Researcher: How does an antibody grip a surface made largely of charged and polar groups, which water already satisfies? The target is a PRC-barrel domain-containing protein from Halobacteriales.

Target sequence: MVAQFTDRHLGKRVVDHNGVEVGTVDDVRNGDLYVKVGPDADSETLSELHWDGTVNKEVHRLPDQYVSDITDTTVRITI

Starting antibody Fv: VH: QVQLQQSGDDLVKPGASVKLSCKASGYTFTKYAIDWIKQRPGQGLEWIGRIDPFDGYTYYNEIFKGKATLTVDISSSTAYIQLSSLSSEDSAVYFCARLGYGIPGLAYWGQGTSVTVSS VL: DIQMTQSPASLSASVGETVTITCRTSGDIGILLAWYQQKQGKSPQLLVYNANKLVDGVPSRFSGSGSVTQYTLKISSLQPEDFGNYYCQHFRSNPSTFGGGTKVEIK

Structure prediction before any mutation:
């Protein structure tokens, strides 16, 4: 069963497993979270998400398999 | 500059609880997680857990669940570890630590707090 | 959980020698490995992050290498201030476990 996210998550911080902010939820399209990468994102996290391969793309789909938890403020990812 | 100042050493009795503090300064407290590490005398380092001060979210090493409780007080920029049901195995130095800027590695460490559990 | 196996547990060496410490992991951690030095009665100090990146101010006689599941810390031309304990730690997943440590002693 694929997770279906709603726009109530817009603006939440996205945080990796080390507690480092990767970005913020910028959009929700067809139940998927889209993340605008922040300035503090770890380069290895971006590489693992495959978000480091294009200079023209500020917003990336976050595959739901990486989401470990969502709180009132934060989307947490396993990587 | 970044500093993590830990509370003074404690001598406690078995079965009691203790709460240790780690006061952060020199950075925006809510932007970086705080890790807690245990070191028994003459032994290696054990990772206890990590707390995100932004919302209090915690990650625990399973072996410390039920033993350790991590909390924060944002208004005082202070992280806490509470240790419950103390026994001799809990006698150790406890460190708080934080990642470096853009570095997946613990660059900033408190000075450590020694807890001694005695009868 | 990813287990960290560090070897040797201890070693003795003379000033000027080169020593190598190994950290093996039970799962793939990529390059997400750090090395620490801890002197008696002090807090650990970060030496290396991302397997091979030296923290600013760490002497160049320290070098890290490795990837996936096997990593080394090399100390070339050992100095008196290098004796102490060394630990590896991974940052691939939680818990961020440490290796068991290596004590480096003067011969």
């Amino acid at each position: 069963m694929v997770a279906q996210f709603t726009d109530r998550h817009l603006g939440k911080r996205v945080v990796d497993h080390n507690g480092v902010e990767v970005g913020t939820v910028d959009d929700v399209r067809n139940g998927d979270l889209y993340v605008k990468v922040g300035p503090d994102a770890d380069s290895e996290t971006l590489s693992e998400l495959h978000w480091d391969g294009t200079v023209n793309k500020e917003v990336h789909r976050l595959p739901d398999q990486y989401v470990s938890d969502i709180t009132d403020t934060t989307v947490r990812i396993t990587i | 500059q970044v500093q993590l100042q830990q509370s003074g050493d404690d001598l406690v009795k078995p079965g009691a609880s203790v709460k240790l503090s780690c006061k952060a300064s020199g950075y925006t407290f809510t932007k970086y997680a705080i890790d807690w590490i245990k070191q028994r005398p003459g032994q290696g380092l054990e990772w206890i857990g990590r707390i995100d001060p932004f919302d209090g979210y915690t990650y625990y090493n399973e072996i410390f669940k039920g033993k350790a409780t991590l909390t924060v007080d944002i208004s005082s920029s202070t992280a806490y570890i509470q240790l419950s049901s103390l026994s001799s195995e809990d006698s150790a130095v406890y460190f708080c630590a934080r990642l470096g800027y853009g570095i997946p590695g613990l660059a900033y460490w408190g000075q450590g707090t020694s807890v001694t559990v005695s009868s | 959980d990813i287990q960290m196996t560090q070897s040797p547990a201890s070693l003795s060496a003379s000033v000027g020698e080169t020593v190598t410490i190994t950290c093996r992991t039970s799962g793939d951690i990529g390059i997400l490995l750090a090395w620490y030095q801890q002197k008696q009665g002090k807090s650990p100090q970060l030496l290396v992050y991302n397997a091979n990146k030296l923290v600013d101010g760490v002497p160049s006689r320290f070098s890290g290498s490795g990837s996936v599941t096997q990593y080394t810390l090399k100390i070339s031309s050992l100095q008196p201030e290098d004796f102490g304990n060394y630990y590896c730690q991974h940052f691939r997943s939680n818990p961020s476990t440490f290796g068991g440590g290596t004590k480096v002693e003067i011969k």

Modeller: It has to replace that water with well-placed partners. All structures and outcomes here are computed, not measured. Numbering is sequential along each chain; antibody residues are marked heavy or light, and unmarked ones are the target's.

Researcher: We begin with heavy F54→N/P104→K. The phenylalanine rests against R13 and T73, and the proline grazes D42. What happens?

Modeller: The pair ranks better and becomes the baseline. Heavy N54 hydrogen-bonds to R13 and T73, while heavy K104 forms salt bridges with D16 and D42 and hydrogen bonds with N18 and T45. Both plausibly suit their polar surroundings, though their contributions can't be separated.

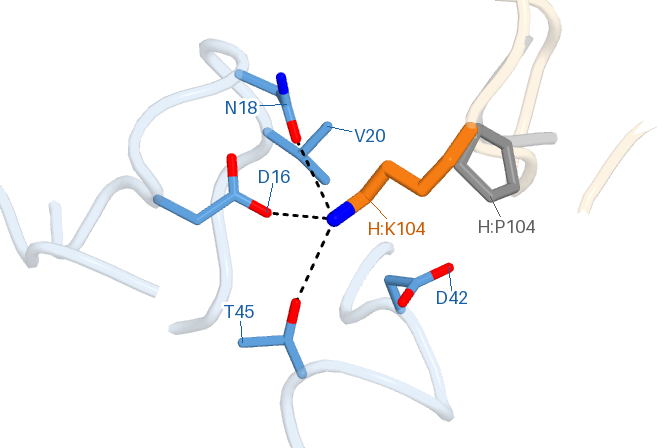
Heavy P104→K, old side chain gray and new orange, with target D16, N18, D42 and T45 in blue. These views use one predicted model apiece and draw its polar contacts as dashes; the text counts only contacts that most of the models share.

Researcher: And heavy T30→Y/light N94→Y? The threonine brushes R13; the asparagine hydrogen-bonds to the H17 backbone.

Modeller: That ranks far worse, with no reliable placement of the antibody. A bulky ring may not fit where the small amide meets the backbone.

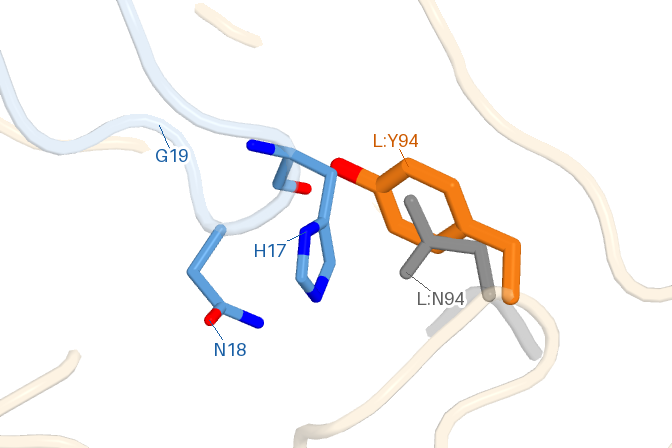
Light N94→Y near H17 and N18, overlaid on the earlier pose.

Researcher: Heavy R50 hydrogen-bonds to the H17 backbone and lies against N18, while light I31 contacts E44. What about heavy R50→S/light I31→H?

Modeller: It underperforms badly in silico. The serine finds no lasting partner, the histidine only skims E44, and heavy K104 loses its bonds to D42 and T45. Serine is probably too short to replace arginine.

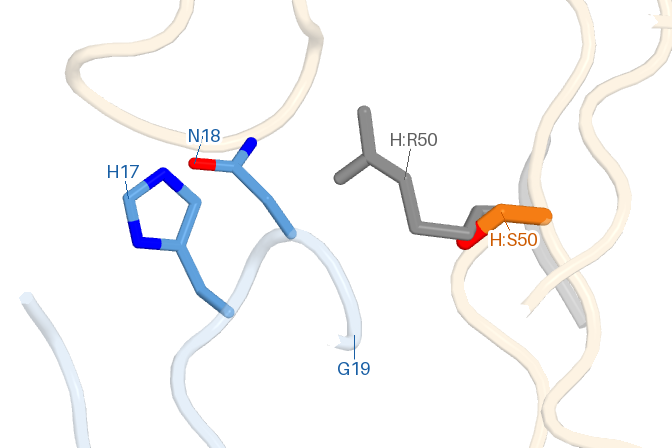
Heavy R50→S beside H17 and N18.

Researcher: Next is heavy A33→R/light F91→N. The alanine just reaches N18 and G19; the phenylalanine leans on N18 and bonds to H17 through its own backbone.

Modeller: This ranks far worse, and the binding geometry becomes uncertain. Arginine may crowd the target's loop, though losing the ring could also matter.

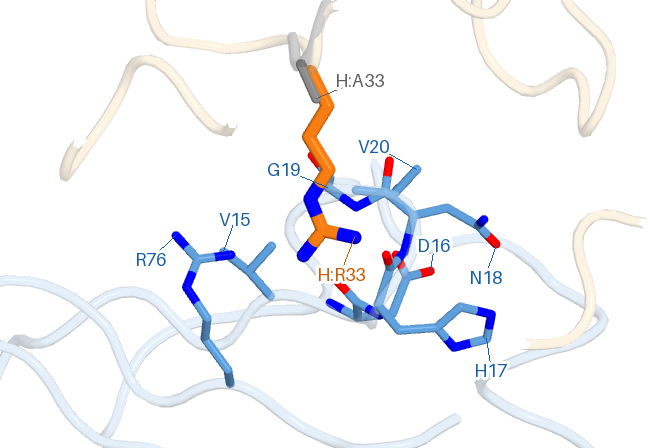
Heavy A33→R near N18 and G19, overlaid on the earlier pose.

Researcher: How does heavy Y59→Q/K104→W fare? The tyrosine touches H17 and hydrogen-bonds to R76; the lysine bridges D16 and D42.

Modeller: It ranks far below the baseline, without a dependable complex. Tryptophan cannot balance those carboxylates, and glutamine lacks tyrosine's flat face, so either could be responsible.

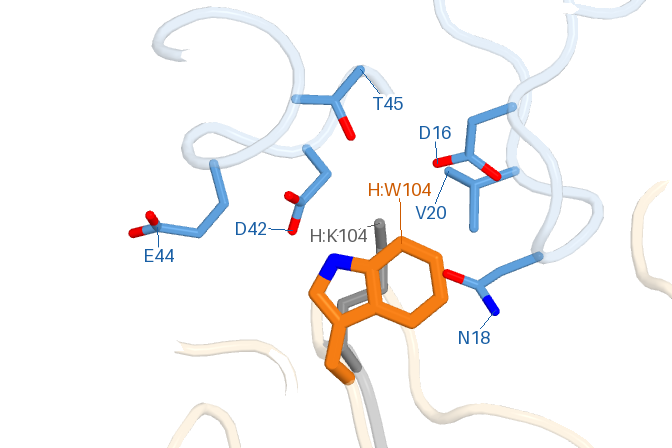
Heavy K104→W near D16 and D42, overlaid on the earlier pose.

Researcher: Take heavy R50→N/D55→N. The arginine engages H17 and N18, while the aspartate pairs with R76 and hydrogen-bonds to T71 and T74.

Modeller: The variant ranks far worse and has no convincing pose. The amides presumably lack arginine's reach and aspartate's charge.

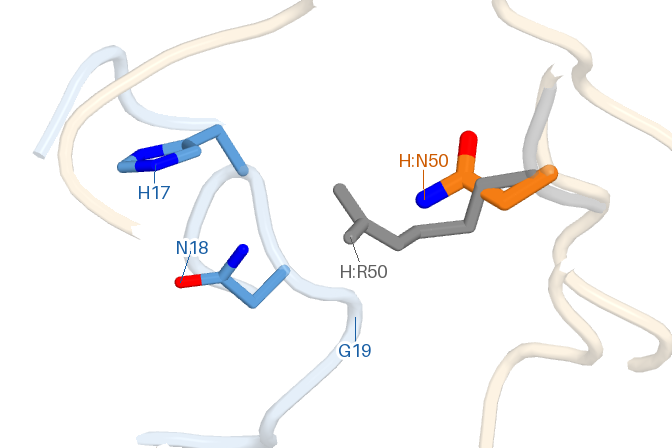
Heavy R50→N near H17 and N18, overlaid on the earlier pose.

Researcher: What of heavy D55→R/Y59→T, where both original residues bond to R76?

Modeller: It underperforms by a wide margin in silico, leaving the contacts unclear. Arginine would likely repel R76, and threonine may fall short of it.

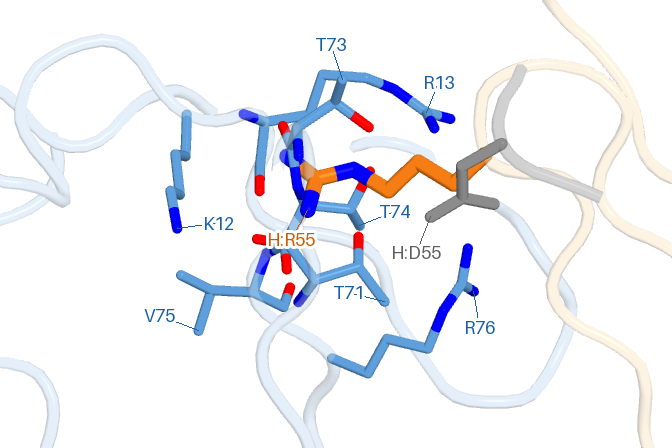
Heavy D55→R near T71, T74 and R76, overlaid on the earlier pose.

Researcher: Now heavy G102→H/light S93→K. The glycine scarcely meets D42, and the serine's backbone bonds to H17.

Modeller: This outperforms the baseline in silico, and both mutations carry forward. Heavy H102 hydrogen-bonds to the P39 backbone and rests on D40, while light K93 keeps the backbone bond. Elsewhere, light N50 gains a bond to E44, and N18 exchanges heavy K104 for bonds with heavy R50 and light F91. The histidine's added reach may explain the gain, but it isn't tested alone.

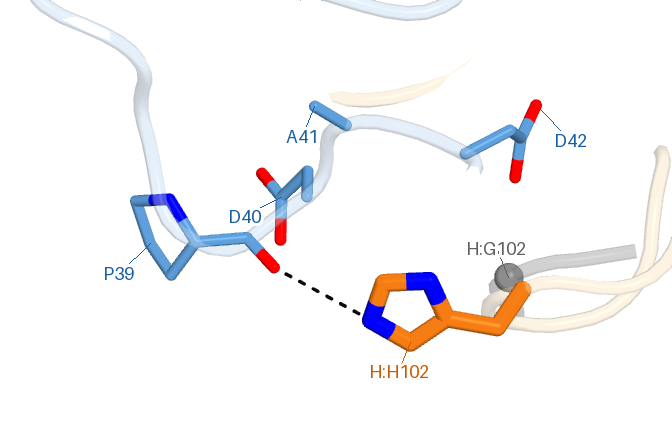
Heavy G102→H beside P39, D40, A41 and D42.

Researcher: Heavy D52 forms salt bridges with R13 and R76, as heavy K104 does with D16 and D42. What follows from heavy D52→N/K104→P?

Modeller: The design ranks far worse, with no trustworthy arrangement. Removing both charges is the likely cause. The starting design docks with that proline, which casts suspicion on losing the aspartate.

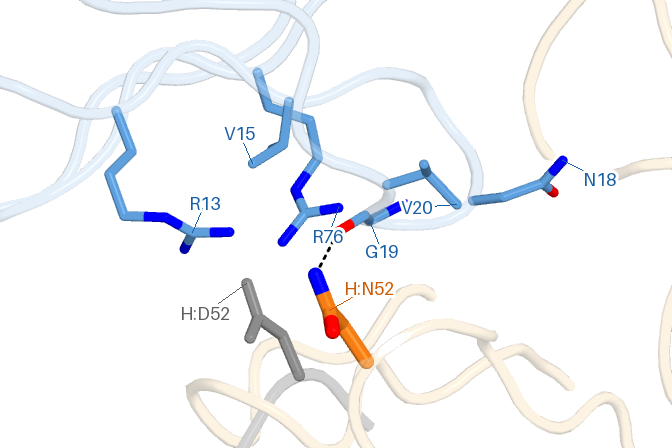
Heavy D52→N beside R13 and R76.

Researcher: And light N50→I/R92→K? The asparagine hydrogen-bonds to E44; the arginine pairs with E48, and its backbone bonds to H17.

Modeller: It ranks better, giving a new baseline. Light K92 preserves both interactions, light I50 sits against E44, and heavy L99 meets N18, although light I31 leaves E44. Isoleucine may suit the glutamate's carbon stem, but either mutation could supply the benefit.

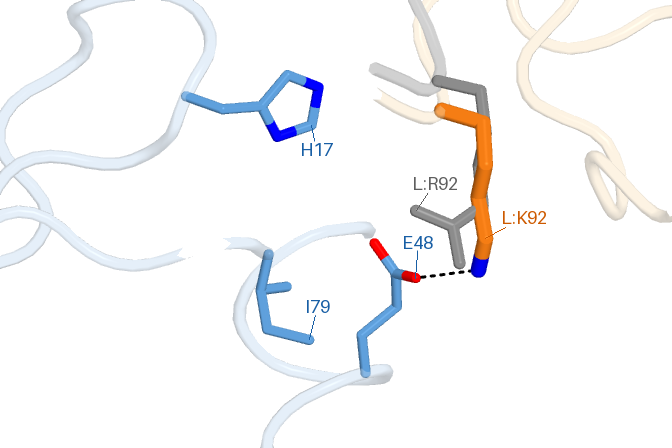
Light R92→K beside H17 and E48.

Researcher: This round is heavy T30→Y/light K92→Y. The threonine now has no regular partner, while the lysine holds E48 and H17.

Modeller: That ranks worse. Heavy Y30 merely brushes R13, and light Y92 retains the backbone bond without the salt bridge, which is probably the cost. Since heavy Y30 permits docking here, light Y94 looks the likelier problem in the earlier pairing.

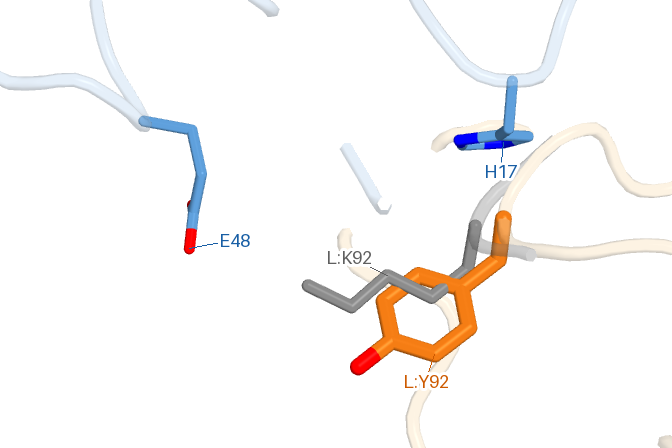
Light K92→Y beside H17 and E48.

Researcher: What about heavy K31→N/light K92→F? These lysines pair with D40 and E48, respectively.

Modeller: It underperforms heavily in silico. Both salt bridges vanish, as does the bond from heavy N54 to R13, though light F92 keeps its backbone bond. Neutral side chains seem poor partners for these acids.

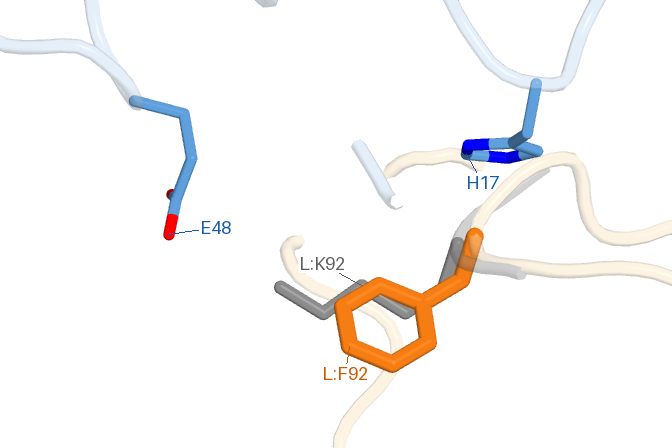
Light K92→F beside H17 and E48.

Researcher: Consider heavy Y57→S/I103→H. The tyrosine lies across D69, T71 and R76, hydrogen-bonding to D69; the isoleucine grazes D42.

Modeller: It ranks far worse, and no clear pose emerges. Serine retains a hydroxyl but probably cannot cover that surface. The histidine's share is unknown.

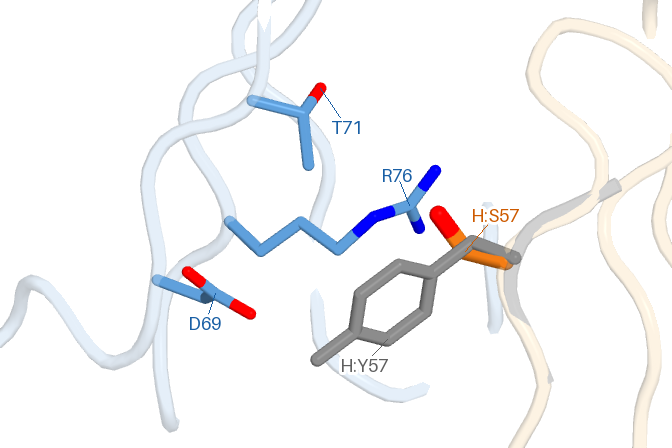
Heavy Y57→S near D69, T71 and R76, overlaid on the earlier pose.

Researcher: In light F91→Q/K92→F, both original backbones bond to H17, and the lysine also pairs with E48. The result?

Modeller: A far worse ranking. The backbone bonds persist and light Q91 adds a hydrogen bond to N18, which apparently cannot repay losing its ring and the neighbouring salt bridge.

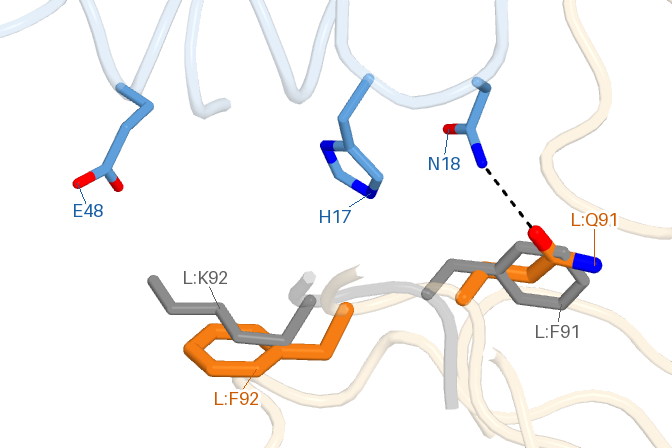
Light F91→Q/K92→F beside H17, N18 and E48.

Researcher: Then heavy H102→G/K104→I. The histidine now bonds to the P39 and A41 backbones and touches D40; the lysine engages D16, D42, E44 and T45.

Modeller: This underperforms the baseline in silico. Glycine makes no consistent contact, and isoleucine only rests on D42. Losing those polar bonds likely outweighs the contacts regained elsewhere.

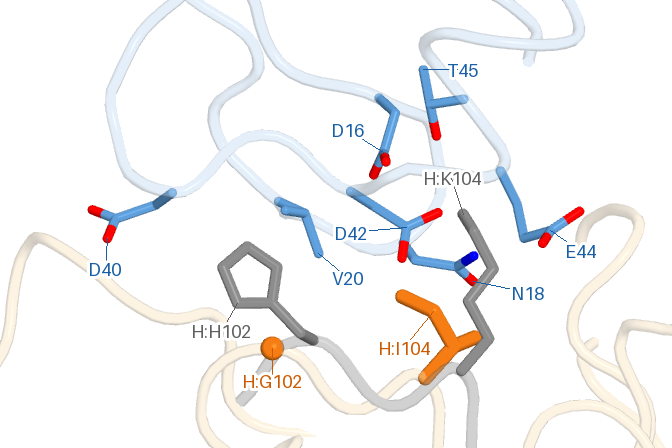
Heavy H102→G/K104→I beside D16, D40, D42 and T45.

Researcher: How about light I50→L/N94→R? The isoleucine contacts E44, and the asparagine bonds to the H17 backbone.

Modeller: The pair ranks far worse. Leucine still meets E44, but arginine hardly reaches H17, and heavy Y59 loses its bond to R76. The missing hydrogen bonds are a plausible cause.

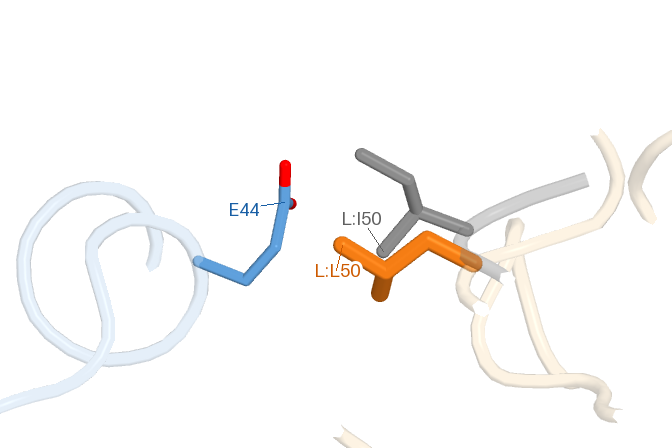
Light I50→L beside E44.

Researcher: And light I50→M/N94→H, starting from those same contacts with E44 and H17?

Modeller: It underperforms sharply in silico. Methionine stays against E44, and histidine touches H17 without the hydrogen bond, while light F91 gains contact with N18. This again suggests that the asparagine's bond matters, though no round isolates it.

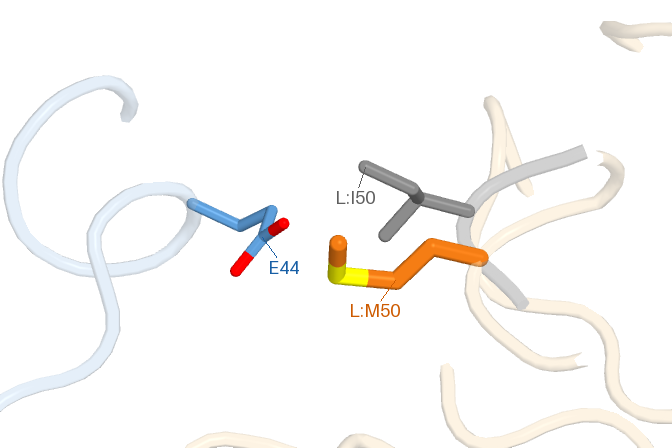
Light I50→M beside E44.

Researcher: Which design comes out best overall?

Modeller: The one combining heavy F54→N/G102→H/P104→K with light N50→I/R92→K/S93→K. It ranks far better than the start, with a confidently predicted interface.

Its sequence: VH: QVQLQQSGDDLVKPGASVKLSCKASGYTFTKYAIDWIKQRPGQGLEWIGRIDPNDGYTYYNEIFKGKATLTVDISSSTAYIQLSSLSSEDSAVYFCARLGYHIKGLAYWGQGTSVTVSS VL: DIQMTQSPASLSASVGETVTITCRTSGDIGILLAWYQQKQGKSPQLLVYIANKLVDGVPSRFSGSGSVTQYTLKISSLQPEDFGNYYCQHFKKNPSTFGGGTKVEIK

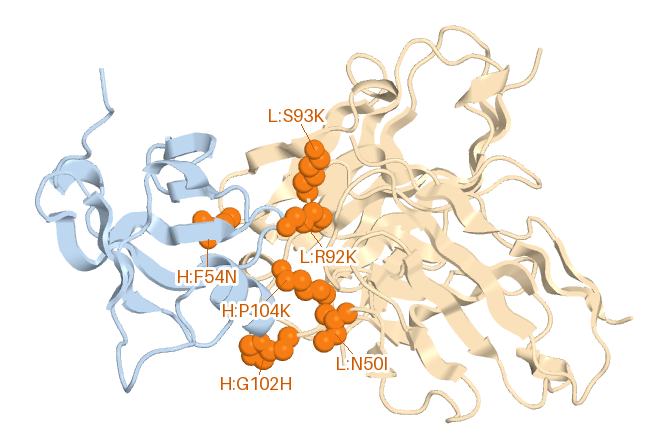
The whole final complex, target pale blue and antibody pale orange, with side chains that differ from the start as orange spheres.

Researcher: So what does this target want from a binder?

Modeller: The predictions favor charges matched patch by patch. Lysines at heavy 31, heavy 104 and light 92 meet D40, the D16 and D42 pair, and E48, respectively. Aspartates at heavy 52 and 55 face the basic patch of R13 and R76, supported by heavy N54 and the rings of heavy Y57 and Y59.

Around H17 and N18, they favor precise hydrogen bonding from long heavy R50, compact light N94 and the backbone of light 91 and 92. Heavy H102 adds bonds to the target's backbone, and light I50 offers E44 a nonpolar surface.

They argue against neutralizing or reversing those charges, shortening heavy R50 or the tyrosines, and adding bulk at heavy 33 or light 94. Because the mutations come in pairs, each single-position preference remains an inference.